The target is ISCU, a scaffold protein on which iron-sulfur clusters are assembled. The site is a patch of beta strands and their adjoining loops, and the binder is a nanobody of 118 residues.

Target sequence: MAAAGAGRLRRAASALLLRAPRLPARELSAPARLCHKKVVDHYENPRNVGSLDKTSKNVGTGLVGAPACGDVMKLQIQVDEKGKIVDARFKTFGCGSANASSSLATEWVKGKTVEEALTIKNTDIAKELCLPPVKLHCSMLAEDAIKAALADYKLKQEPKTGEA

Starting nanobody: EVQLQASGGGLVQPGGSLRLSCAASGILLSLSRMSWYRQAPGKQREVVATIAGNGETLYQDSVEGRFTISRDMAKNTVYLQMNSLKPEDTAVYFCNAVDEEDRDVNYWGQGTQVTVSS

This is the structural model for those sequences.
Amino acid sequence: MAAAGAGRLRRAASALLLRAPRLPARELSAPARLCHKKVVDHYENPRNVGSLDKTSKNVGTGLVGAPACGDVMKLQIQVDEKGKIVDARFKTFGCGSANASSSLATEWVKGKTVEEALTIKNTDIAKELCLPPVKLHCSMLAEDAIKAALADYKLKQEPKTGEA
Amino acid sequence: EVQLQASGGGLVQPGGSLRLSCAASGILLSLSRMSWYRQAPGKQREVVATIAGNGETLYQDSVEGRFTISRDMAKNTVYLQMNSLKPEDTAVYFCNAVDEEDRDVNYWGQGTQVTVSS
Repeated sequence: MAAAGAGRLRRAASALLLRAPRLPARELSAPARLCHKKVVDHYENPRNVGSLDKTSKNVGTGLVGAPACGDVMKLQIQVDEKGKIVDARFKTFGCGSANASSSLATEWVKGKTVEEALTIKNTDIAKELCLPPVKLHCSMLAEDAIKAALADYKLKQEPKTGEA
Repeated sequence: EVQLQASGGGLVQPGGSLRLSCAASGILLSLSRMSWYRQAPGKQREVVATIAGNGETLYQDSVEGRFTISRDMAKNTVYLQMNSLKPEDTAVYFCNAVDEEDRDVNYWGQGTQVTVSS
């Protein structure tokens, strides 16, 4: 098991190549193979890729970037009249872990209210995908994108001053 | 070796326009993600616009419709056309390049100051 992906940078997404390694006493740190499968699944079968009409009052849009690695993520949510998120879409220019985090985040926000979606934390995303410490910024980017999209949505719902 | 030279900043009145340029050497724009970031005093650096190697673009909501990122492949240069400038656009603007084939390589240009005031 040693889980060190010996990926070439040409294949940044291929950090998901399963060089299923193997060996002894200290290898019991986590069920890394199950979590790795989740990352590969979200990378190879991303959910909710695409975009929504940002001019709609019911759509919130967030664009966030990570200067340290250059990843950029756009996440959009569509909220119905009951205050529930009924659609979520994303585009990510980034690595496989960023794609997987965005894919998971958009799945998690669907069906939630705006308030419930604000409780999603990068640590929850990281645990679900079993992201190693060096990839935690990918889950942070996804959390930031959710917050930005929700903030944009909330601003669009505020009535013009004094005219509610 | 990769070098990014950003230019085109300046002082402009609200409603005015500026065009930022980022001349790149040592990389191919068709294989690179190019971005403009900005940083206002006391704030974190934020992405403003990005263009992927395949030409697909993304814009920060506050600038979409006013700013346009574009490329001239012959000059290996990325531009940010900034129209309808507002005081809130005042910041140091940085260009950024990521080689889409080798993501370890993340390059930054020197910042160029944009000031929007009357």

All structures here are predicted, and every outcome is computed from them rather than measured. Numbering runs sequentially along each chain, without an antibody scheme, and residues are the nanobody's unless assigned to the target. Each variant is built on and compared with the reference, the best design so far.

## Variant 1: CDR2 and CDR3

The edits p.Glu56Asp, p.Asn96Tyr and p.Asn106Glu give a much worse predicted binder. In the reference, Glu56 forms a salt bridge with target Lys91, Asn96 grazes target Gly70, and Asn106 hydrogen-bonds to the backbone of target Pro67 and Ala68. The variant cannot be placed reliably on ISCU, and no single edit can take the blame.

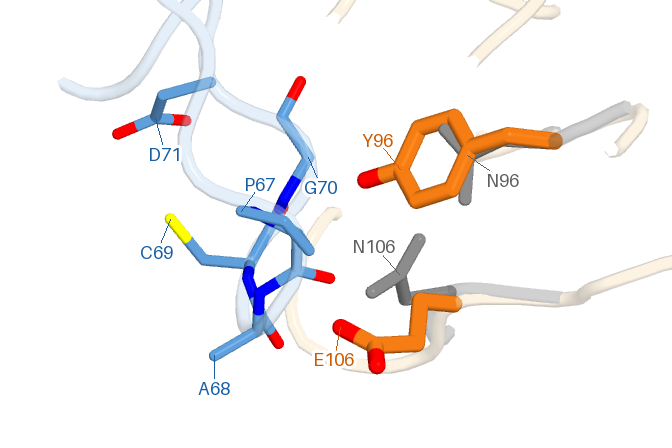
Edits p.Asn106Glu and p.Asn96Tyr laid onto the reference pose, with old side chains gray, new ones orange and target Pro67 to Asp71 blue. These views use one predicted model apiece and draw its polar contacts as dashes; the text goes by what most predictions agree on, which may be fewer bonds.

## Variant 2: positions 102 and 106

Following p.Asp102Ala and p.Asn106Lys, the nanobody is predicted to bind more weakly. Its pose is uncertain. Since Asp102 has no stable contact to lose, the likelier cause is a long, charged lysine where Asn106 meets the target backbone.

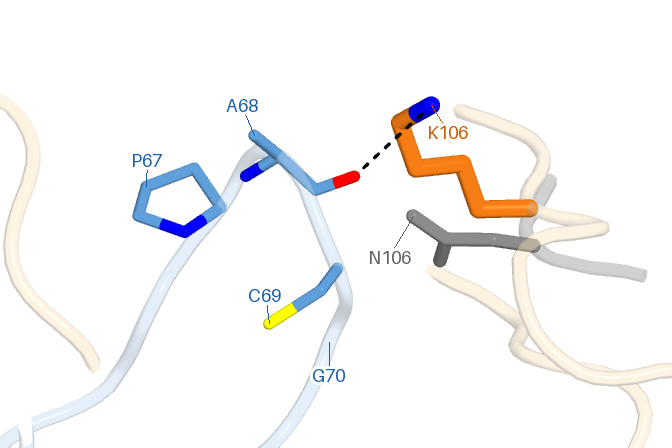
Edit p.Asn106Lys beside target Pro67 to Gly70.

## Variant 3: two amides in CDR3

Together, p.Val98Asn and p.Asn106Gln weaken predicted affinity. Val98, which rests against target Gly70, turns polar, while position 106 keeps its amide on a longer arm. Either could spoil the fit, but there is no dependable pose to decide between them.

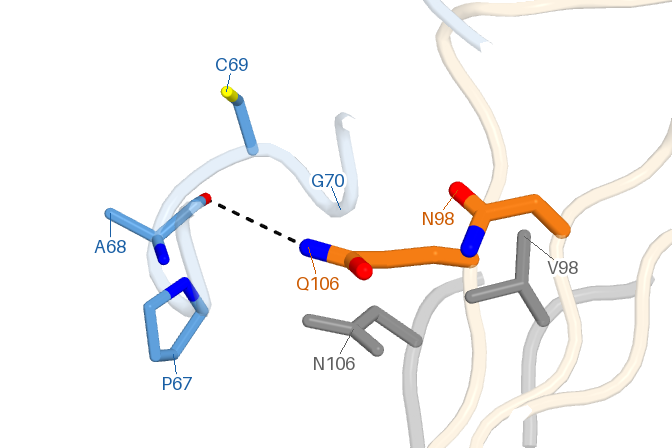
Edits p.Asn106Gln and p.Val98Asn near target Pro67 to Gly70.

## Variant 4: positions 35 and 102

For p.Ser35Asp with p.Asp102Glu, the computed verdict is inconsequential, so the reference stays. Position 35 only skims the target before and after, and position 102 remains free. Elsewhere, Arg33 loses its salt bridge to target Asp71, Thr50 its contact with target Val72, and Asn106 its hydrogen bond to target Ala68. The contacts do not explain why these losses cost so little.

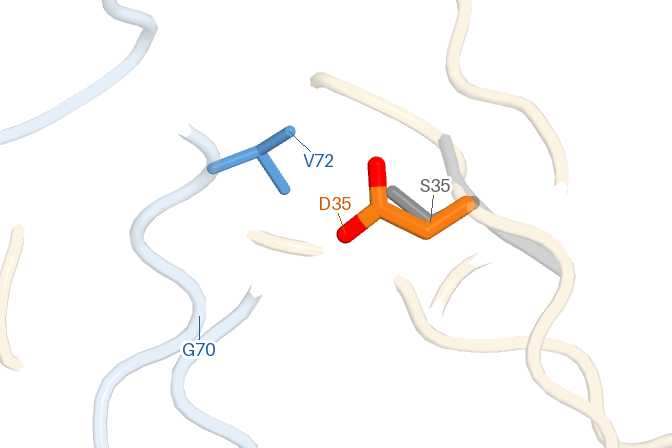
Edit p.Ser35Asp with target Gly70 and Val72.

## Variant 5: two arginines

The edits p.Arg33Lys and p.Arg103Leu make a far worse predicted binder, with no trustworthy pose. In the reference, Arg33 pairs with target Asp71, lies against target Phe93 and hydrogen-bonds to the backbone of target Gly70. Arg103 bonds to the backbone of target Gly94. Disturbing either set could account for the drop.

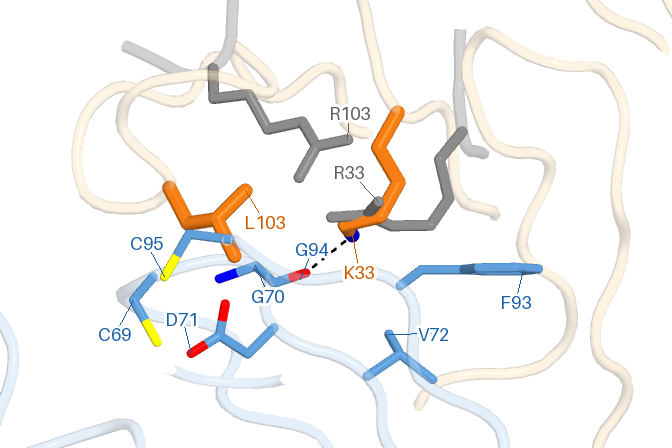
Edits p.Arg33Lys and p.Arg103Leu among target Cys69 to Val72 and Phe93 to Cys95.

## Variant 6: glycine in CDR1

Following p.Ser35Gly, the nanobody is expected to bind more weakly. Ser35 only brushes target Val72, and the variant's pose is unresolved, so contacts explain little. Aspartate is tolerated here in variant 4, which suggests that glycine's flexibility may loosen the nanobody itself.

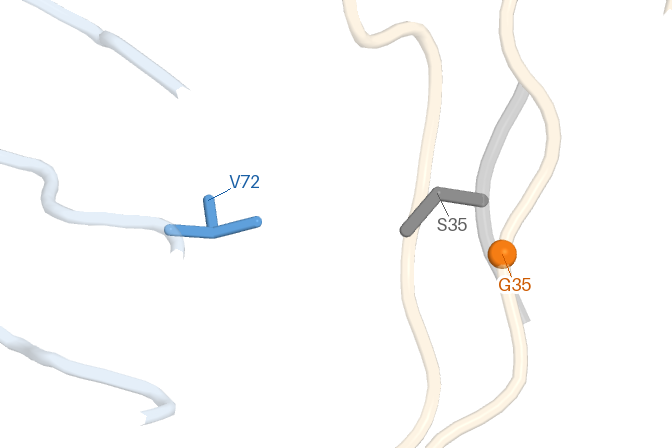
Edit p.Ser35Gly next to target Val72.

## Variant 7: positions 33 and 106

Together, p.Arg33Leu and p.Asn106Ser improve predicted affinity, and both enter the reference. Leu33 gives up arginine's polar bonds but stays against target Phe93. Ser106 keeps the hydrogen bonds to target Pro67 and Ala68 and adds contact with target Cys69, while framework Tyr37 now meets target Gly65.

Neither edit is isolated. Still, the longer glutamate, lysine and glutamine at 106 all occur in poorer variants, so this target loop may prefer a short polar partner.

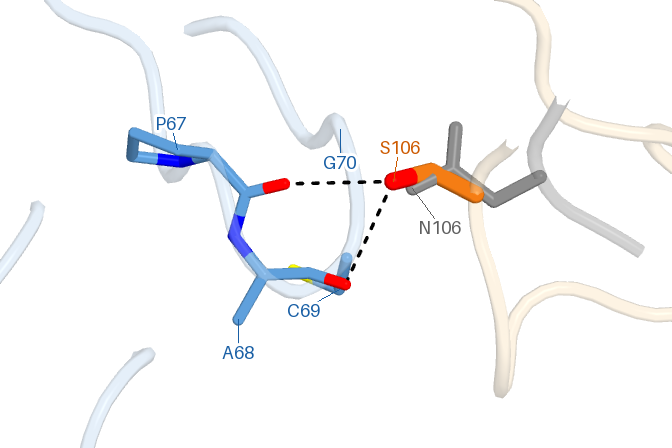
Edit p.Asn106Ser alongside target Pro67 to Gly70.

## Variant 8: position 58

The computed verdict on p.Leu58Phe is strongly detrimental. Leu58 in CDR2 nestles among target Leu63, Lys74 and Phe93. No reliable pose emerges with phenylalanine, whose larger, rigid ring plausibly overfills that space.

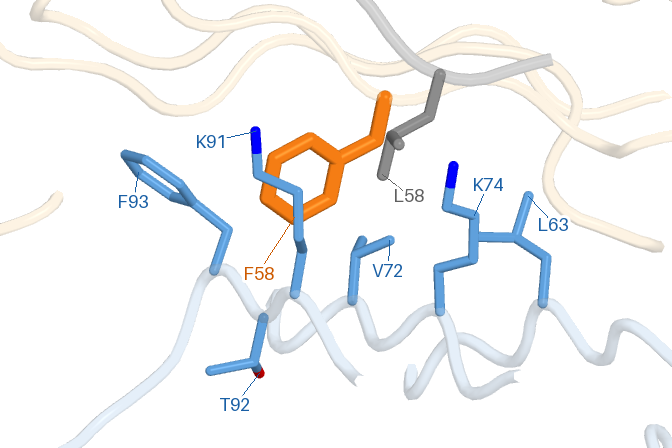
Edit p.Leu58Phe amid target Leu63, Val72, Lys74 and Lys91 to Phe93.

## Variant 9: positions 52, 59 and 98

The edits p.Ala52Pro, p.Tyr59Ile and p.Val98Glu yield a much worse predicted binder. In the reference, Ala52 touches target Phe93, Tyr59 grazes target Leu63, and Val98 covers target Gly70. Proline could distort CDR2, or glutamate could bury a charge, but without a credible pose both remain guesses.

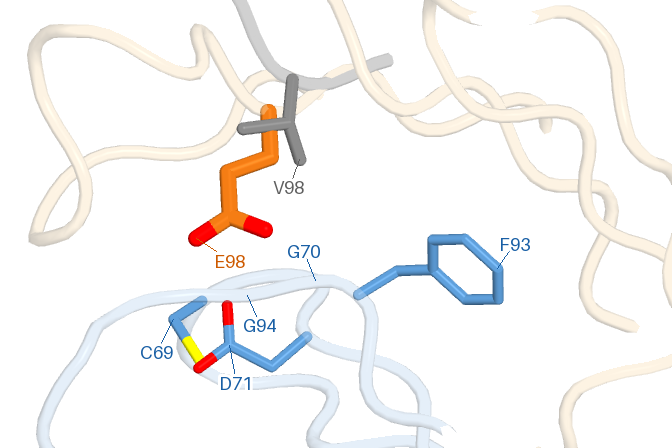
Edit p.Val98Glu near target Cys69 to Asp71, Phe93 and Gly94.

## Variant 10: position 50

Following p.Thr50Phe, modelled binding is weaker. Like threonine, the ring contacts target Val72 and Phe93, and Tyr37 gains contact with target Pro67. However, Leu33 parts from target Phe93, Val47 from target Val72, and Ser106 from target Cys69. The added bulk seems to displace other parts of the interface.

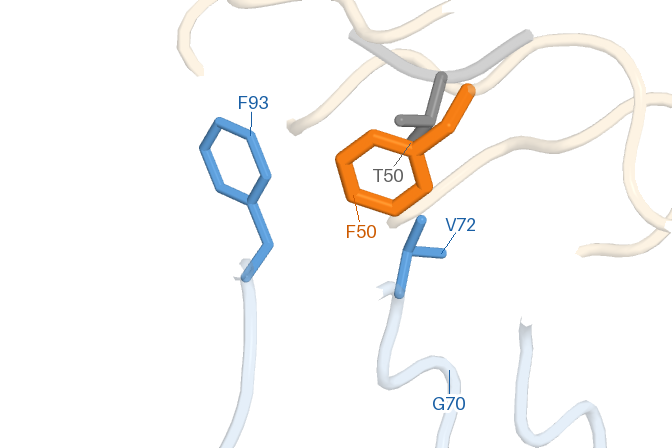
Edit p.Thr50Phe with target Gly70, Val72 and Phe93.

## Variant 11: position 52

The edit p.Ala52Asn improves predicted affinity and is carried forward. Both side chains lie against target Phe93, and Val47 loses contact with target Val72. The amide may cover the ring more fully, though the contacts alone do not explain the gain.

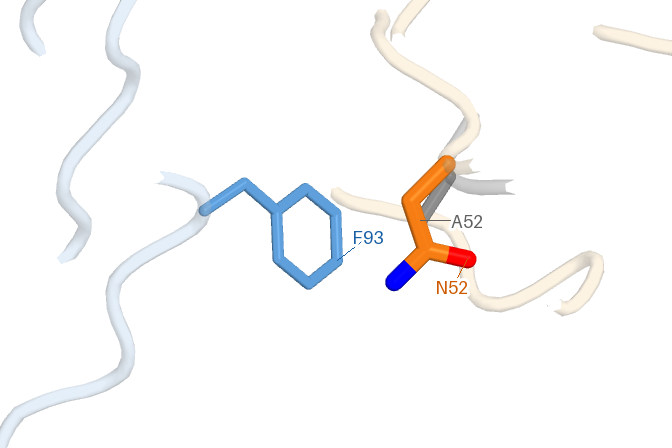
Edit p.Ala52Asn beside target Phe93.

## Variant 12: CDR1 and CDR3

For p.Ser32Ala, p.Arg103Phe and p.Asp104Glu, the computed verdict is beneficial, and all three join the reference. Where Arg103 touches target Gly94 and Cys95, Phe103 also reaches target Gly70, Asp71 and Phe93. Position 32 stays out of steady contact, and position 104 remains marginal. A flat ring suits exposed glycine backbone and an aromatic neighbour, making Phe103 a plausible contributor, although it is not tested alone.

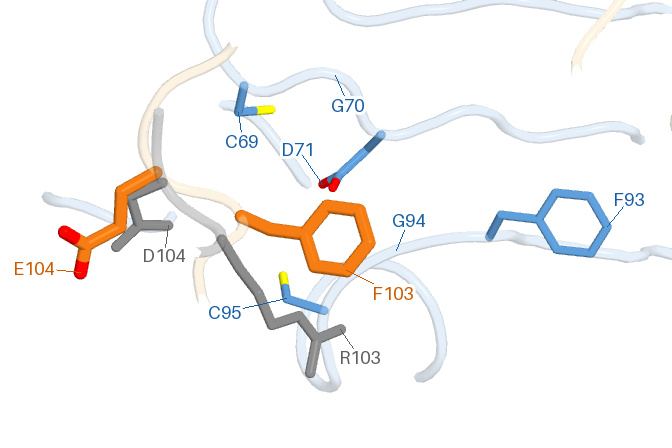
Edits p.Arg103Phe and p.Asp104Glu, with the old binder laid onto the new pose, near target Cys69 to Asp71 and Phe93 to Cys95.

## Variant 13: all three CDRs

The edits p.Leu28Gln, p.Thr50Arg and p.Asn96Glu produce a far worse predicted binder, whose placement is uncertain. Leu28 and Asn96 make little or no contact, whereas Thr50 sits against target Val72 and Phe93. As with phenylalanine, arginine may be too large for position 50, and it also brings charge to a nonpolar patch.

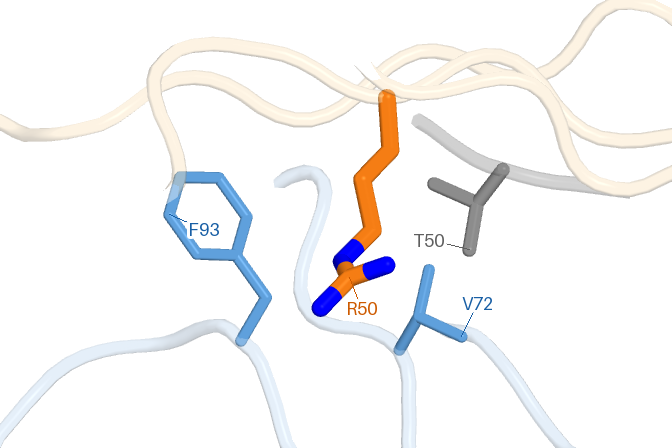
Edit p.Thr50Arg by target Val72 and Phe93.

## Variant 14: positions 26 and 33

Following p.Gly26Asp and p.Leu33Asn, the nanobody is predicted to bind more weakly. Position 26 has no lasting contact either way. Asn33 still touches target Phe93 and adds a hydrogen bond to the backbone of target Gly70. Elsewhere, Gln60 bonds to target Leu63 and Val47 meets target Gly65, but Asp61 loses its packing against target Lys54, and Ser106 its backbone-to-backbone bond with target Ala68. New hydrogen bonds need not bring a net gain.

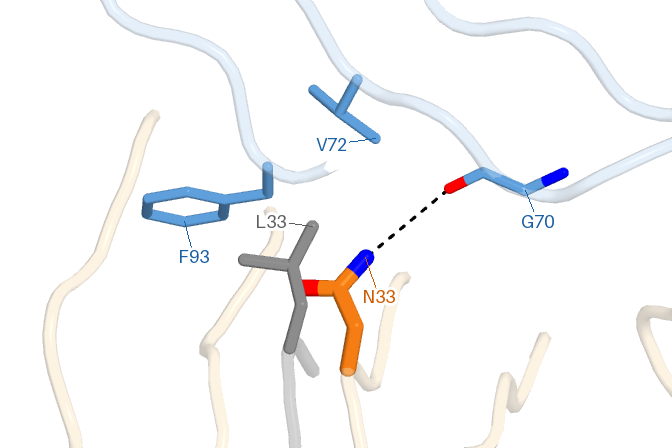
Edit p.Leu33Asn with target Gly70, Val72 and Phe93.

## Variant 15: position 99

The edit p.Asp99Arg improves predicted affinity and is kept. Neither residue holds a steady contact with ISCU, so contacts offer no explanation. Reversing a charge in this acidic CDR3 might alter the loop's shape or its longer-range electrostatics.

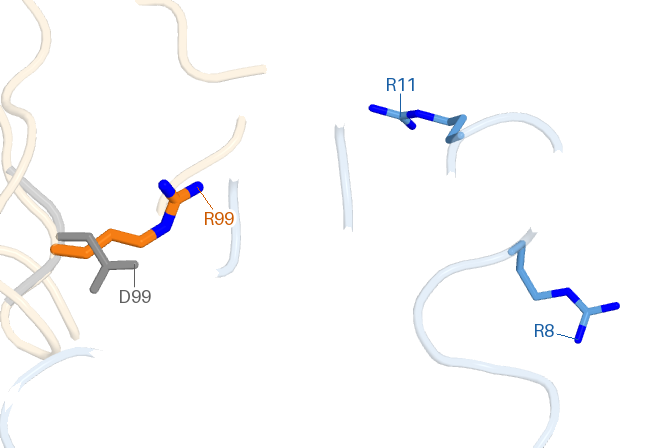
Edit p.Asp99Arg with target Arg8 and Arg11.

## What the predictions favor

Variant 15 is the best design overall, predicted to bind far better than the start and with a confidently modelled interface. It carries p.Ser32Ala, p.Arg33Leu, p.Ala52Asn, p.Asp99Arg, p.Arg103Phe, p.Asp104Glu and p.Asn106Ser.

Final nanobody: EVQLQASGGGLVQPGGSLRLSCAASGILLSLALMSWYRQAPGKQREVVATINGNGETLYQDSVEGRFTISRDMAKNTVYLQMNSLKPEDTAVYFCNAVREEDFEVSYWGQGTQVTVSS

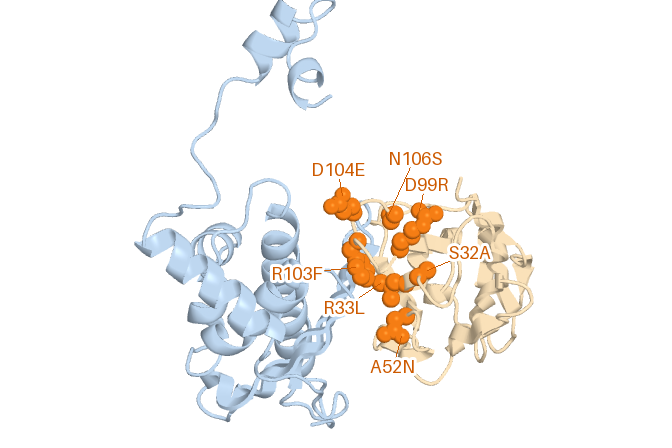
The final complex, with the target pale blue, the binder pale orange and side chains that differ from the start as orange spheres.

The predictions favor surrounding target Phe93 with leucines at 33 and 58, a compact threonine at 50, asparagine at 52 and an aromatic ring at 103. Along target Pro67 to Cys69, they favor a short hydrogen-bonding residue at 106, supported by Trp108, with Val98 over target Gly70. The evidence for 33, 98, 103 and 106 comes only from combined edits. Arginine is favored over aspartate at 99, for reasons that remain unclear.

The framework also carries the modelled interface, though its positions are untested: Val47 supplies nonpolar contact with target Leu63, Val64 and Val72, while Asp61 and Glu64 form salt bridges with target Lys54.

The predictions argue against extra bulk at 50 or 58, glycine at 35 and, more tentatively, long side chains at 106 or polar ones at 98.